Mutating a nanobody against an N-acetyltransferase domain

The target is an N-acetyltransferase domain-containing protein, and the sequence used here may be just one domain of it.

Target sequence: MFIIRPIENRDIDTVVELWEICNITRPWNHPETDIFRKMNQKDDLFLVAEKDSRVIASIMGGYDGHRGWIHYLAVQPEYQRLGIATALMQNIEKRLIAIGCPKVQLMVRPENTSVIQFYEELDFEEIESVCLGKRLIQD

The site is mostly helical, taking in target residues between N9 and E20 and between E32 and N40. Loops add E8, H30, K42 and the tail from I137 to D139. The binder is a nanobody of 113 residues, numbered sequentially along its chain and not by an antibody scheme.

Starting nanobody: QVQLQESGGGLVQPGGSLRLSCAASGTTISTNNMGWYRQAPGKERELVASITSSGIKIYAESVEGRFTISRDNVKNTLYLQMNSLKPEDTAMYYCRDFTTRSWGQGTQVTVSS

Predicted starting complex, target first:
């Protein structure tokens, strides 16, 4: 049995370790600052899954006033395929609905076909768009 | 071995200022992500300010506008300038090097009316 709750200050180091184990951060990233910046929004959309007083999964949700966004969905490898990612997605979608968010989006690299299939089973569909980025602050 | 040594704490009246220092050895803080945590009596330790290797600064809402994190790469020292201090700022303050996962021993700040 696990519980889903917003991230707390005590979780920062553990979430960074989770992201490293899941290979979603690089040595040049600033994961603690990314976490701190998101926690300061105080929107209760950055969630962790906790089992036996241990953080085993995370999801970073956001709402920019137009769309919801999902980042950093990560599950400890030994806890994968047990419905934890689905439970996190369901929880974050409920929270986004509660604040009036009409649509949630995410980005997946095209070669990650199993990840794409996971989201398609949750009724996500491909959006025919080009994603363009621009770095505003060198870091 | 990485060592972080805080200094600059003390007793100050509300509205006063203090500057905390964290001298680092065994690491080069200019390439590291650094932060200041604090722990008030009976409360959990909380992150109050952070600075990335590229100089991006983030503050907790409770201290924004009053505290400034900075570093001197020549002296290899991290700073926290604390202005307009309030009794609720009373805490043990800790230097954190996120990159090396190192902690300092802490320096006490007491703001008494």
């Amino acid at each position: 049995m696990f519980i889903i709750r917003p991230i707390e200050n005590r979780d920062i180091d553990t979430v960074v370790e989770l992201w490293e184990i899941c290979n979603i951060t690089r040595p040049w990233n600033h994961p603690e600052t990314d976490i701190f910046r998101k926690m300061n929004q105080k929107d209760d959309l950055f969630l962790v899954a906790e089992k036996d007083s241990r953080v085993i999964a995370s999801i970073m949700g956001g709402y920019d006033g137009h769309r919801g966004w999902i980042h950093y969905l990560a599950v400890q490898p030994e806890y994968q395929r047990l419905g934890i990612a689905t439970a996190l997605m369901q929880n974050i979608e409920k929270r986004l609905i509660a604040i009036g968010c009409p649509k949630v989006q995410l980005m997946v690299r095209p070669e990650n076909t199993s990840v794409i299939q996971f989201y398609e089973e949750l009724d996500f569909e491909e959006i025919e768009s080009v994603c363009l980025g621009k770095r505003l602050i060198q870091d | 071995q990485v060592q972080l040594q805080e200094s600059g704490g003390g007793l100050v009246q509300p509205g006063g200022s203090l500057r905390l220092s964290c001298a680092a050895s065994g690491t080069t803080i200019s390439t590291n992500n650094m932060g200041w945590y604090r722990q008030a009596p009976g409360k959990e330790r909380e992150l109050v300010a952070s600075i990335t290797s590229s100089g991006i600064k983030i503050y907790a809402e409770s201290v924004e506008g009053r505290f400034t994190i900075s570093r001197d790469n020549v002296k290899n020292t991290l700073y926290l300038q604390m202005n307009s201090l309030k009794p609720e700022d009373t805490a043990m303050y800790y230097c954190r090097d996120f990159t090396t996962r190192s902690w300092g021993q802490g320096t006490q700040v007491t703001v008494s009316s």

Each trial mutates the template, meaning the best design so far, and is compared with it. All the structures and effects described here are computed predictions, and none has been measured in an experiment.

Trial 1. The mutation T99N changes a residue in the nanobody's CDR3 that has no stable contact with the target. Predicted binding is essentially unchanged, and the starting design remains the template. The asparagine finds no lasting partner either, so exchanging one small polar side chain for another probably matters little here.

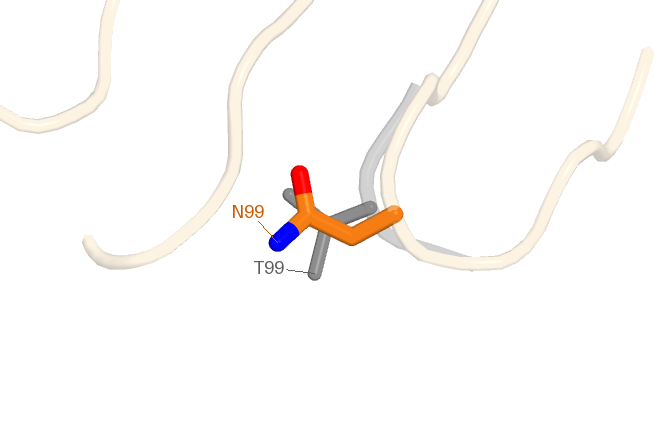
T99N, with no target residue near enough to draw; close-ups show the old side chain in gray, the new one in orange and target residues in blue. Throughout, dashed lines are the polar contacts of just the one model drawn; the description keeps to bonds found in a majority of the models.

Trial 2. S50A alters a CDR2 serine that only grazes target T33 and F36, while F98G removes a CDR3 ring that rests against target E32. The result is a much poorer predicted binder and is dropped. No reliable bound arrangement emerges, so there are no new contacts to inspect. Glycine gives up the ring's packing and may loosen the loop, but its effect cannot be separated from that of the alanine.

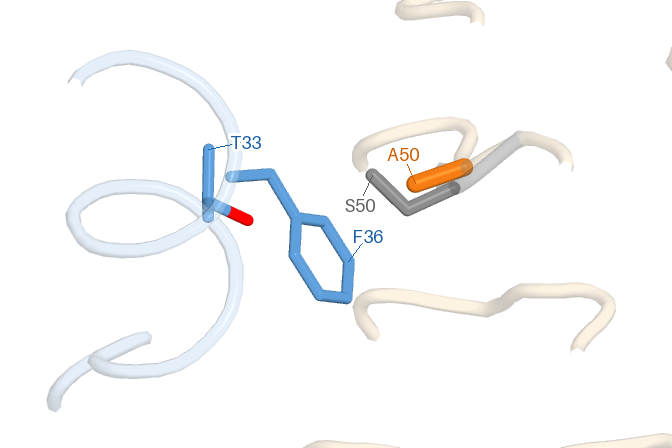
S50A, shown with target T33 and F36.

Trial 3. Two positions become histidine, through Y59H in CDR2 and R101H in CDR3. Y59 makes a backbone hydrogen bond to target N40, and R101 forms a salt bridge with target E20. The pair is predicted to impair binding, so the template stays. The nanobody can no longer be placed with confidence. Histidine is shorter than arginine and mostly uncharged at neutral pH, which makes it an unlikely substitute in the salt bridge, though the change at 59 may also contribute.

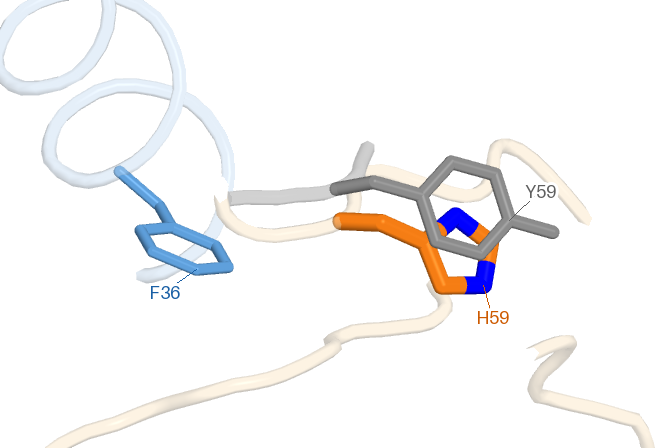
Y59H, shown with target F36.

Trial 4. I58E puts an acid in place of a CDR2 isoleucine that lies against target T33, F36 and R37. Predicted binding stays about level, and the mutation is not adopted. The glutamate still packs against F36 and R37, and it adds a salt bridge to R37 and a hydrogen bond to target N40. However, the T33 contact disappears, as does the one between nanobody S54 and target D139. The polar gains seem to roughly offset the lost packing.

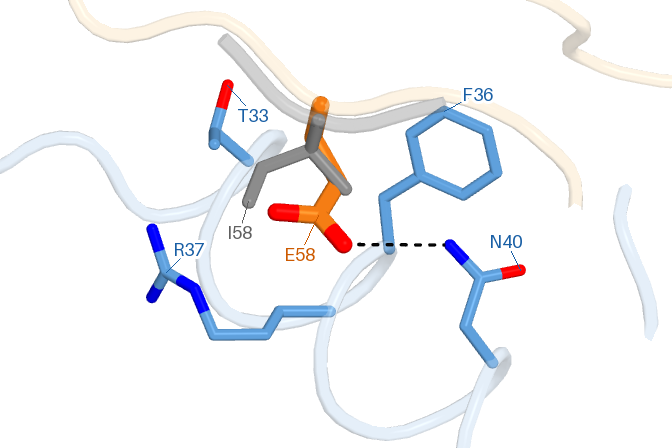
I58E, shown with target T33, F36, R37 and N40.

Trial 5. S50I and S53A replace two CDR2 serines, the first lightly touching target T33 and F36 and the second brushing target H30. This design is neither a better nor a poorer predicted binder, so the template is unchanged. I50 packs against target E32, T33 and F36, while A53 has no consistent contact. Meanwhile nanobody T52 loses its packing with H30 and T33, so the design may simply be trading one set of contacts for another.

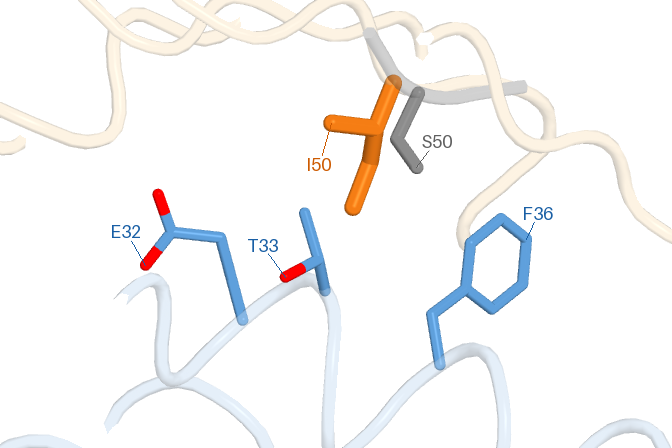
S50I, shown with target E32, T33 and F36.

Trial 6. In CDR1, N33T replaces an asparagine that both hydrogen-bonds to target H30 and packs against it. This single mutation is predicted to impair binding severely and is discarded. The modelled complex becomes too uncertain to read. Threonine is also polar, but it is shorter and branches close to the backbone, so it probably cannot meet the histidine in the same way.

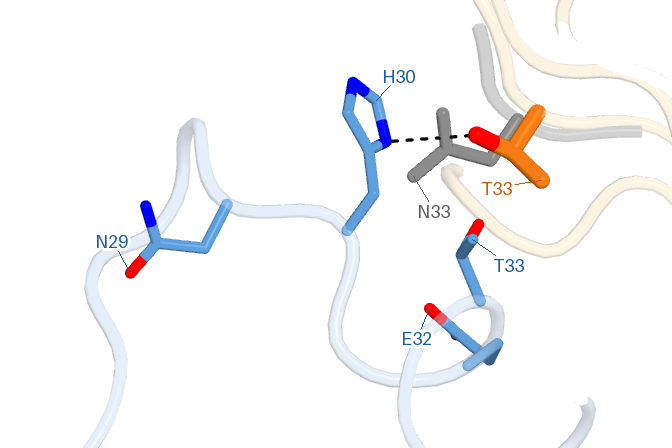
N33T, shown with target N29, H30, E32 and T33.

Trial 7. S50F places an aromatic ring where serine skims target T33 and F36, and R101H again replaces the arginine paired with target E20. The combination is a far poorer predicted binder and is not kept. It yields no dependable complex. Phenylalanine may be too bulky for the space beside the helix, but R101H also featured in the setback of trial 3, so the ring cannot be blamed on its own.

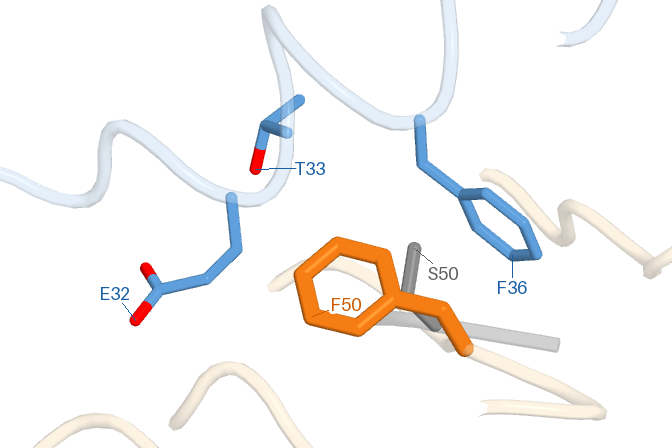
S50F, shown with target E32, T33 and F36.

Trial 8. I56M changes the CDR2 residue that packs against target I137, and R96T changes the CDR3 arginine that forms a salt bridge with target D13. Together they are predicted to impair binding greatly, and the template stands. The binding geometry is again uncertain. Threonine has neither the charge nor the reach of arginine, making the D13 pairing a likely casualty. The more flexible methionine could also fit I137 less well.

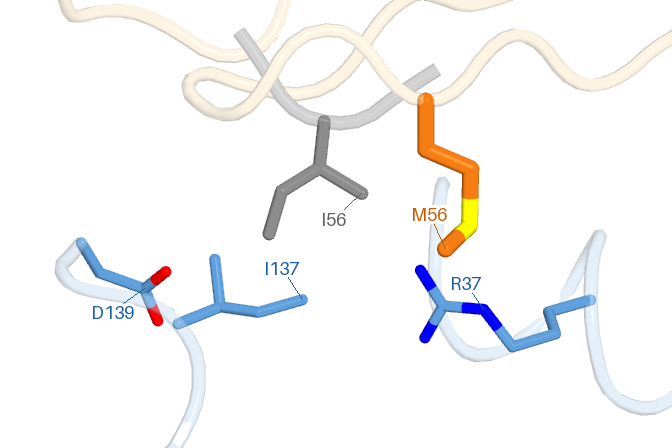
I56M, shown with target R37, I137 and D139.

Trial 9. S53P introduces proline at a CDR2 position in slight contact with target H30, while R101L puts a hydrophobic residue in place of the partner of target E20. This too is a much poorer predicted binder and is set aside. No convincing placement is found. Leucine cannot form a salt bridge, and proline may distort CDR2. Every design lacking R101 has fared worse so far, although each has carried a second mutation.

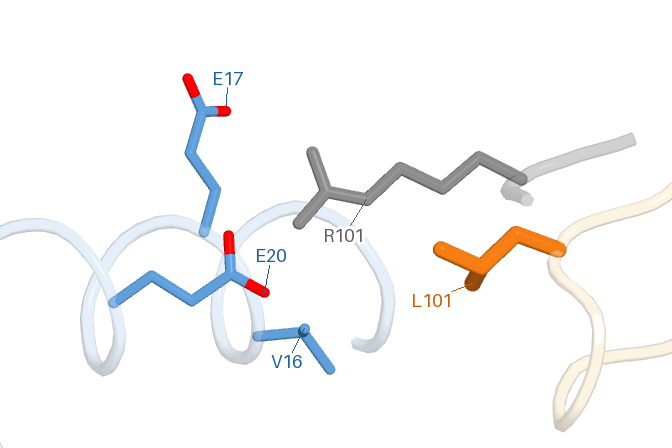
R101L, shown with target V16, E17 and E20.

Trial 10. S50I returns, this time with T52D. In the template's CDR2, S50 makes only glancing contact with target T33 and F36, and T52 packs against target H30 and T33. The pair is predicted to improve binding and becomes the new template. I50 now lies against target E32 and F36, and D52 keeps the H30 packing while forming a hydrogen bond to T33. Nanobody S54 and A60 lose their contacts with target D139 and F36, respectively. Unlike in trial 5, position 52 stays engaged beside the isoleucine, which may explain the gain, but this trial cannot divide the credit between the mutations.

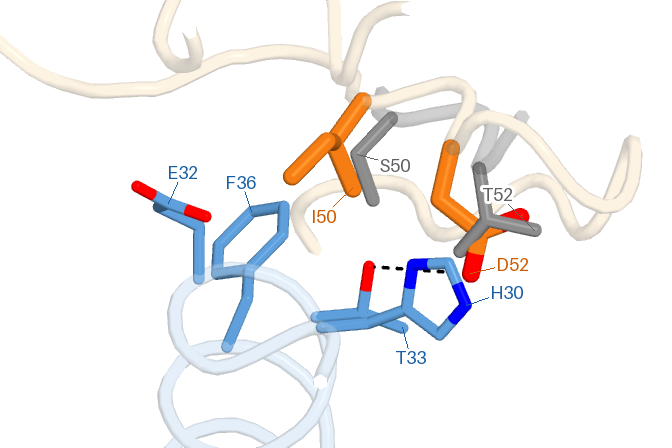
S50I and T52D, shown with target H30, E32, T33 and F36.

Trial 11. I50S restores serine where the new template packs against target E32 and F36. Alongside it, I58L swaps in an isomer of the isoleucine that touches target T33, F36 and R37. The design is a far poorer predicted binder, so both isoleucines stay. Its position on the target is unresolved. Both mutated residues border F36, and shrinking one while reshaping the other may undo the packing around that ring.

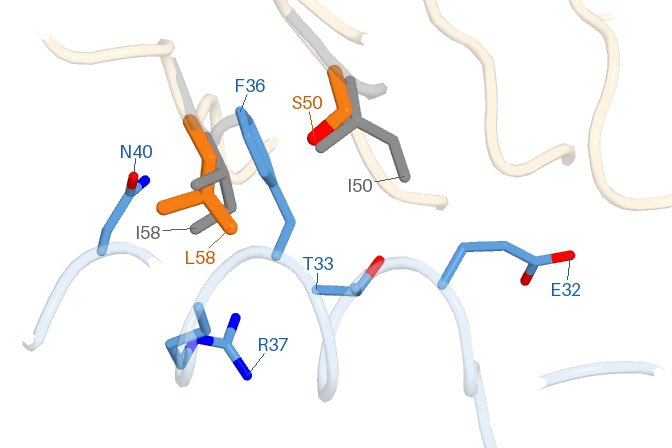
I58L and I50S, shown with target E32, T33, F36, R37 and N40.

Trial 12. N33D turns an amide in CDR1 into an acid. In the current template, this asparagine hydrogen-bonds to target H30 and E32. The mutation is predicted to improve binding substantially and is carried into the template. D33 keeps the hydrogen bond to H30 and also packs against it. Unlike threonine, aspartate preserves the shape of asparagine, and its charge may strengthen the interaction with histidine. Yet it now sits near the like charge of E32 without bonding to it, and nanobody S54 loses a hydrogen bond to the backbone of target Q138. The contacts alone do not account for so large a gain.

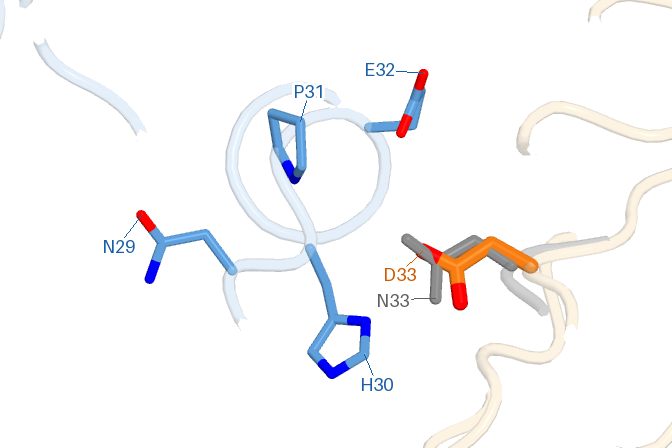
N33D, shown with target N29, H30, P31 and E32.

Trial 13. D52M replaces the CDR2 aspartate that packs against target H30 and hydrogen-bonds to target T33. It is predicted to impair binding sharply, and D52 is retained. The methionine only brushes T33 and R37 of the target, and nanobody I50 shifts its packing from E32 to T33. New contacts farther away, including a hydrogen bond from nanobody Y37 to target D13, do not compensate. This spot appears to suit a short polar side chain, such as threonine or aspartate, better than a long nonpolar one.

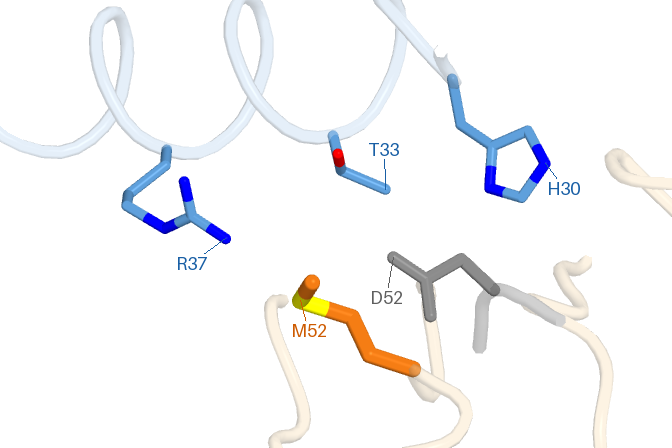
D52M, shown with target H30, T33 and R37.

Trial 14. N32S changes a CDR1 residue with no persistent target contact, and I58M changes the CDR2 isoleucine lying on target T33, F36 and R37. The result is a poorer predicted binder and is not taken forward. S32 remains unengaged, while M58 keeps F36 and R37 but loses T33, and nanobody I50 loses target E32. The design falls behind even though nanobody D52 and E64 gain salt bridges to target R37 and K42, and D33 gains a hydrogen bond to target T33. Looser packing along the helix is a plausible cause, although N32S could act indirectly through the shape of its loop.

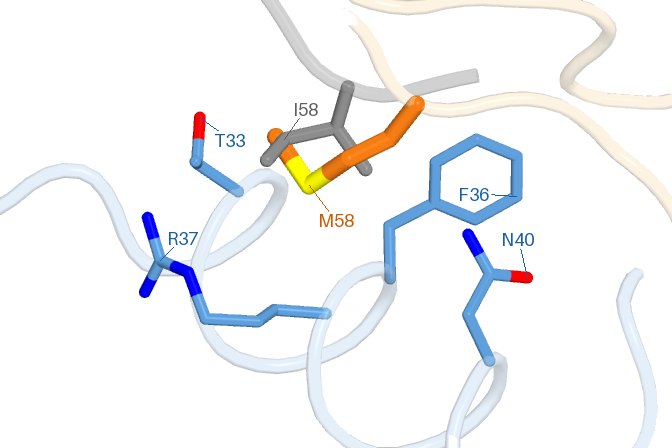
I58M, shown with target T33, F36, R37 and N40.

Trial 15. I50S is now made alone, replacing the isoleucine that sits against target E32 and F36. The reversion is a much poorer predicted binder, and the template keeps I50. Serine still touches F36 but loses E32, and nanobody D52 loses both its H30 packing and its hydrogen bond to T33. The return of the contacts from nanobody S54 to target Q138 and from A60 to F36 is not enough. Isoleucine clearly matters in this background, probably because it both fills space and helps hold D52 against the target.

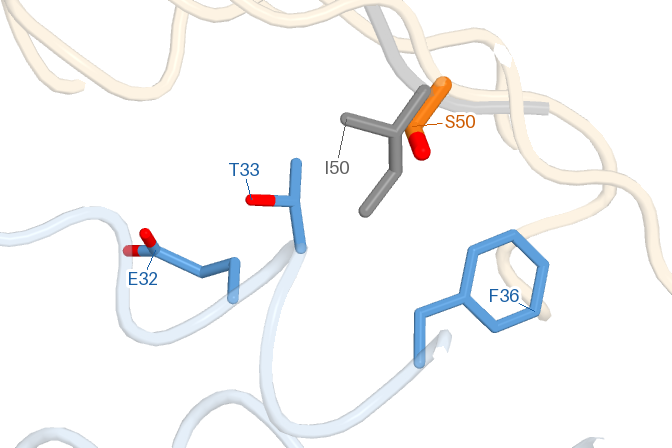
I50S, shown with target E32, T33 and F36.

The best design overall is the one from trial 12. It carries N33D, S50I and T52D, is a far better predicted binder than the starting nanobody, and has a confidently modelled interface.

Final nanobody: QVQLQESGGGLVQPGGSLRLSCAASGTTISTNDMGWYRQAPGKERELVAIIDSSGIKIYAESVEGRFTISRDNVKNTLYLQMNSLKPEDTAMYYCRDFTTRSWGQGTQVTVSS

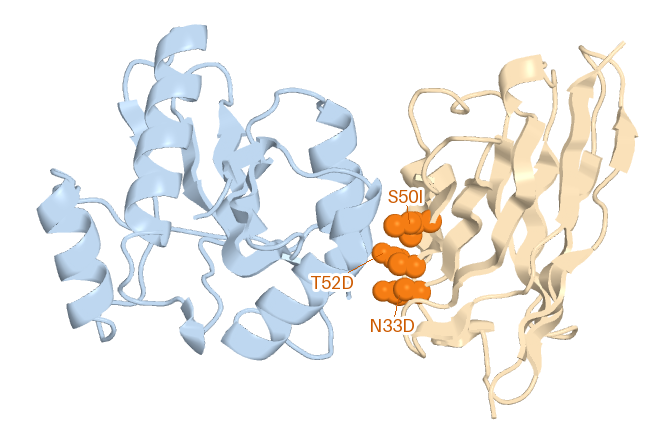
The whole final complex, with the target in pale blue, the nanobody in pale orange and the side chains that differ from the start as orange spheres.

For this target, the predictions favor short acidic side chains around its H30 and T33, with hydrophobic packing next door on its F36. On the nanobody, that means aspartate at 33 and 52, together with isoleucine at 50, whose benefit shows when D52 is present. Position 58 is well served by isoleucine, though glutamate did about as well in the starting background.

Around this core, the predictions favor keeping nanobody R96 opposite target D13, R101 opposite E17 and E20, F98 on E32, I56 on I137 and Y59 by N40. These positions were changed only in double mutants, so their individual importance is less certain. The framework also contributes, through contacts that were never varied: nanobody E44 pairs with target R10, E46 and L47 meet N9, L47 packs against I12 and F36, and E61 lies against K42.

The clearest things to avoid are threonine at 33, methionine at 52, and a return to serine at 50 once both aspartates are in place. Removing either of the CDR3 arginines at the interface also looks risky. Extra salt bridges did not by themselves improve predicted binding when they came with a loss of packing along the target's helix.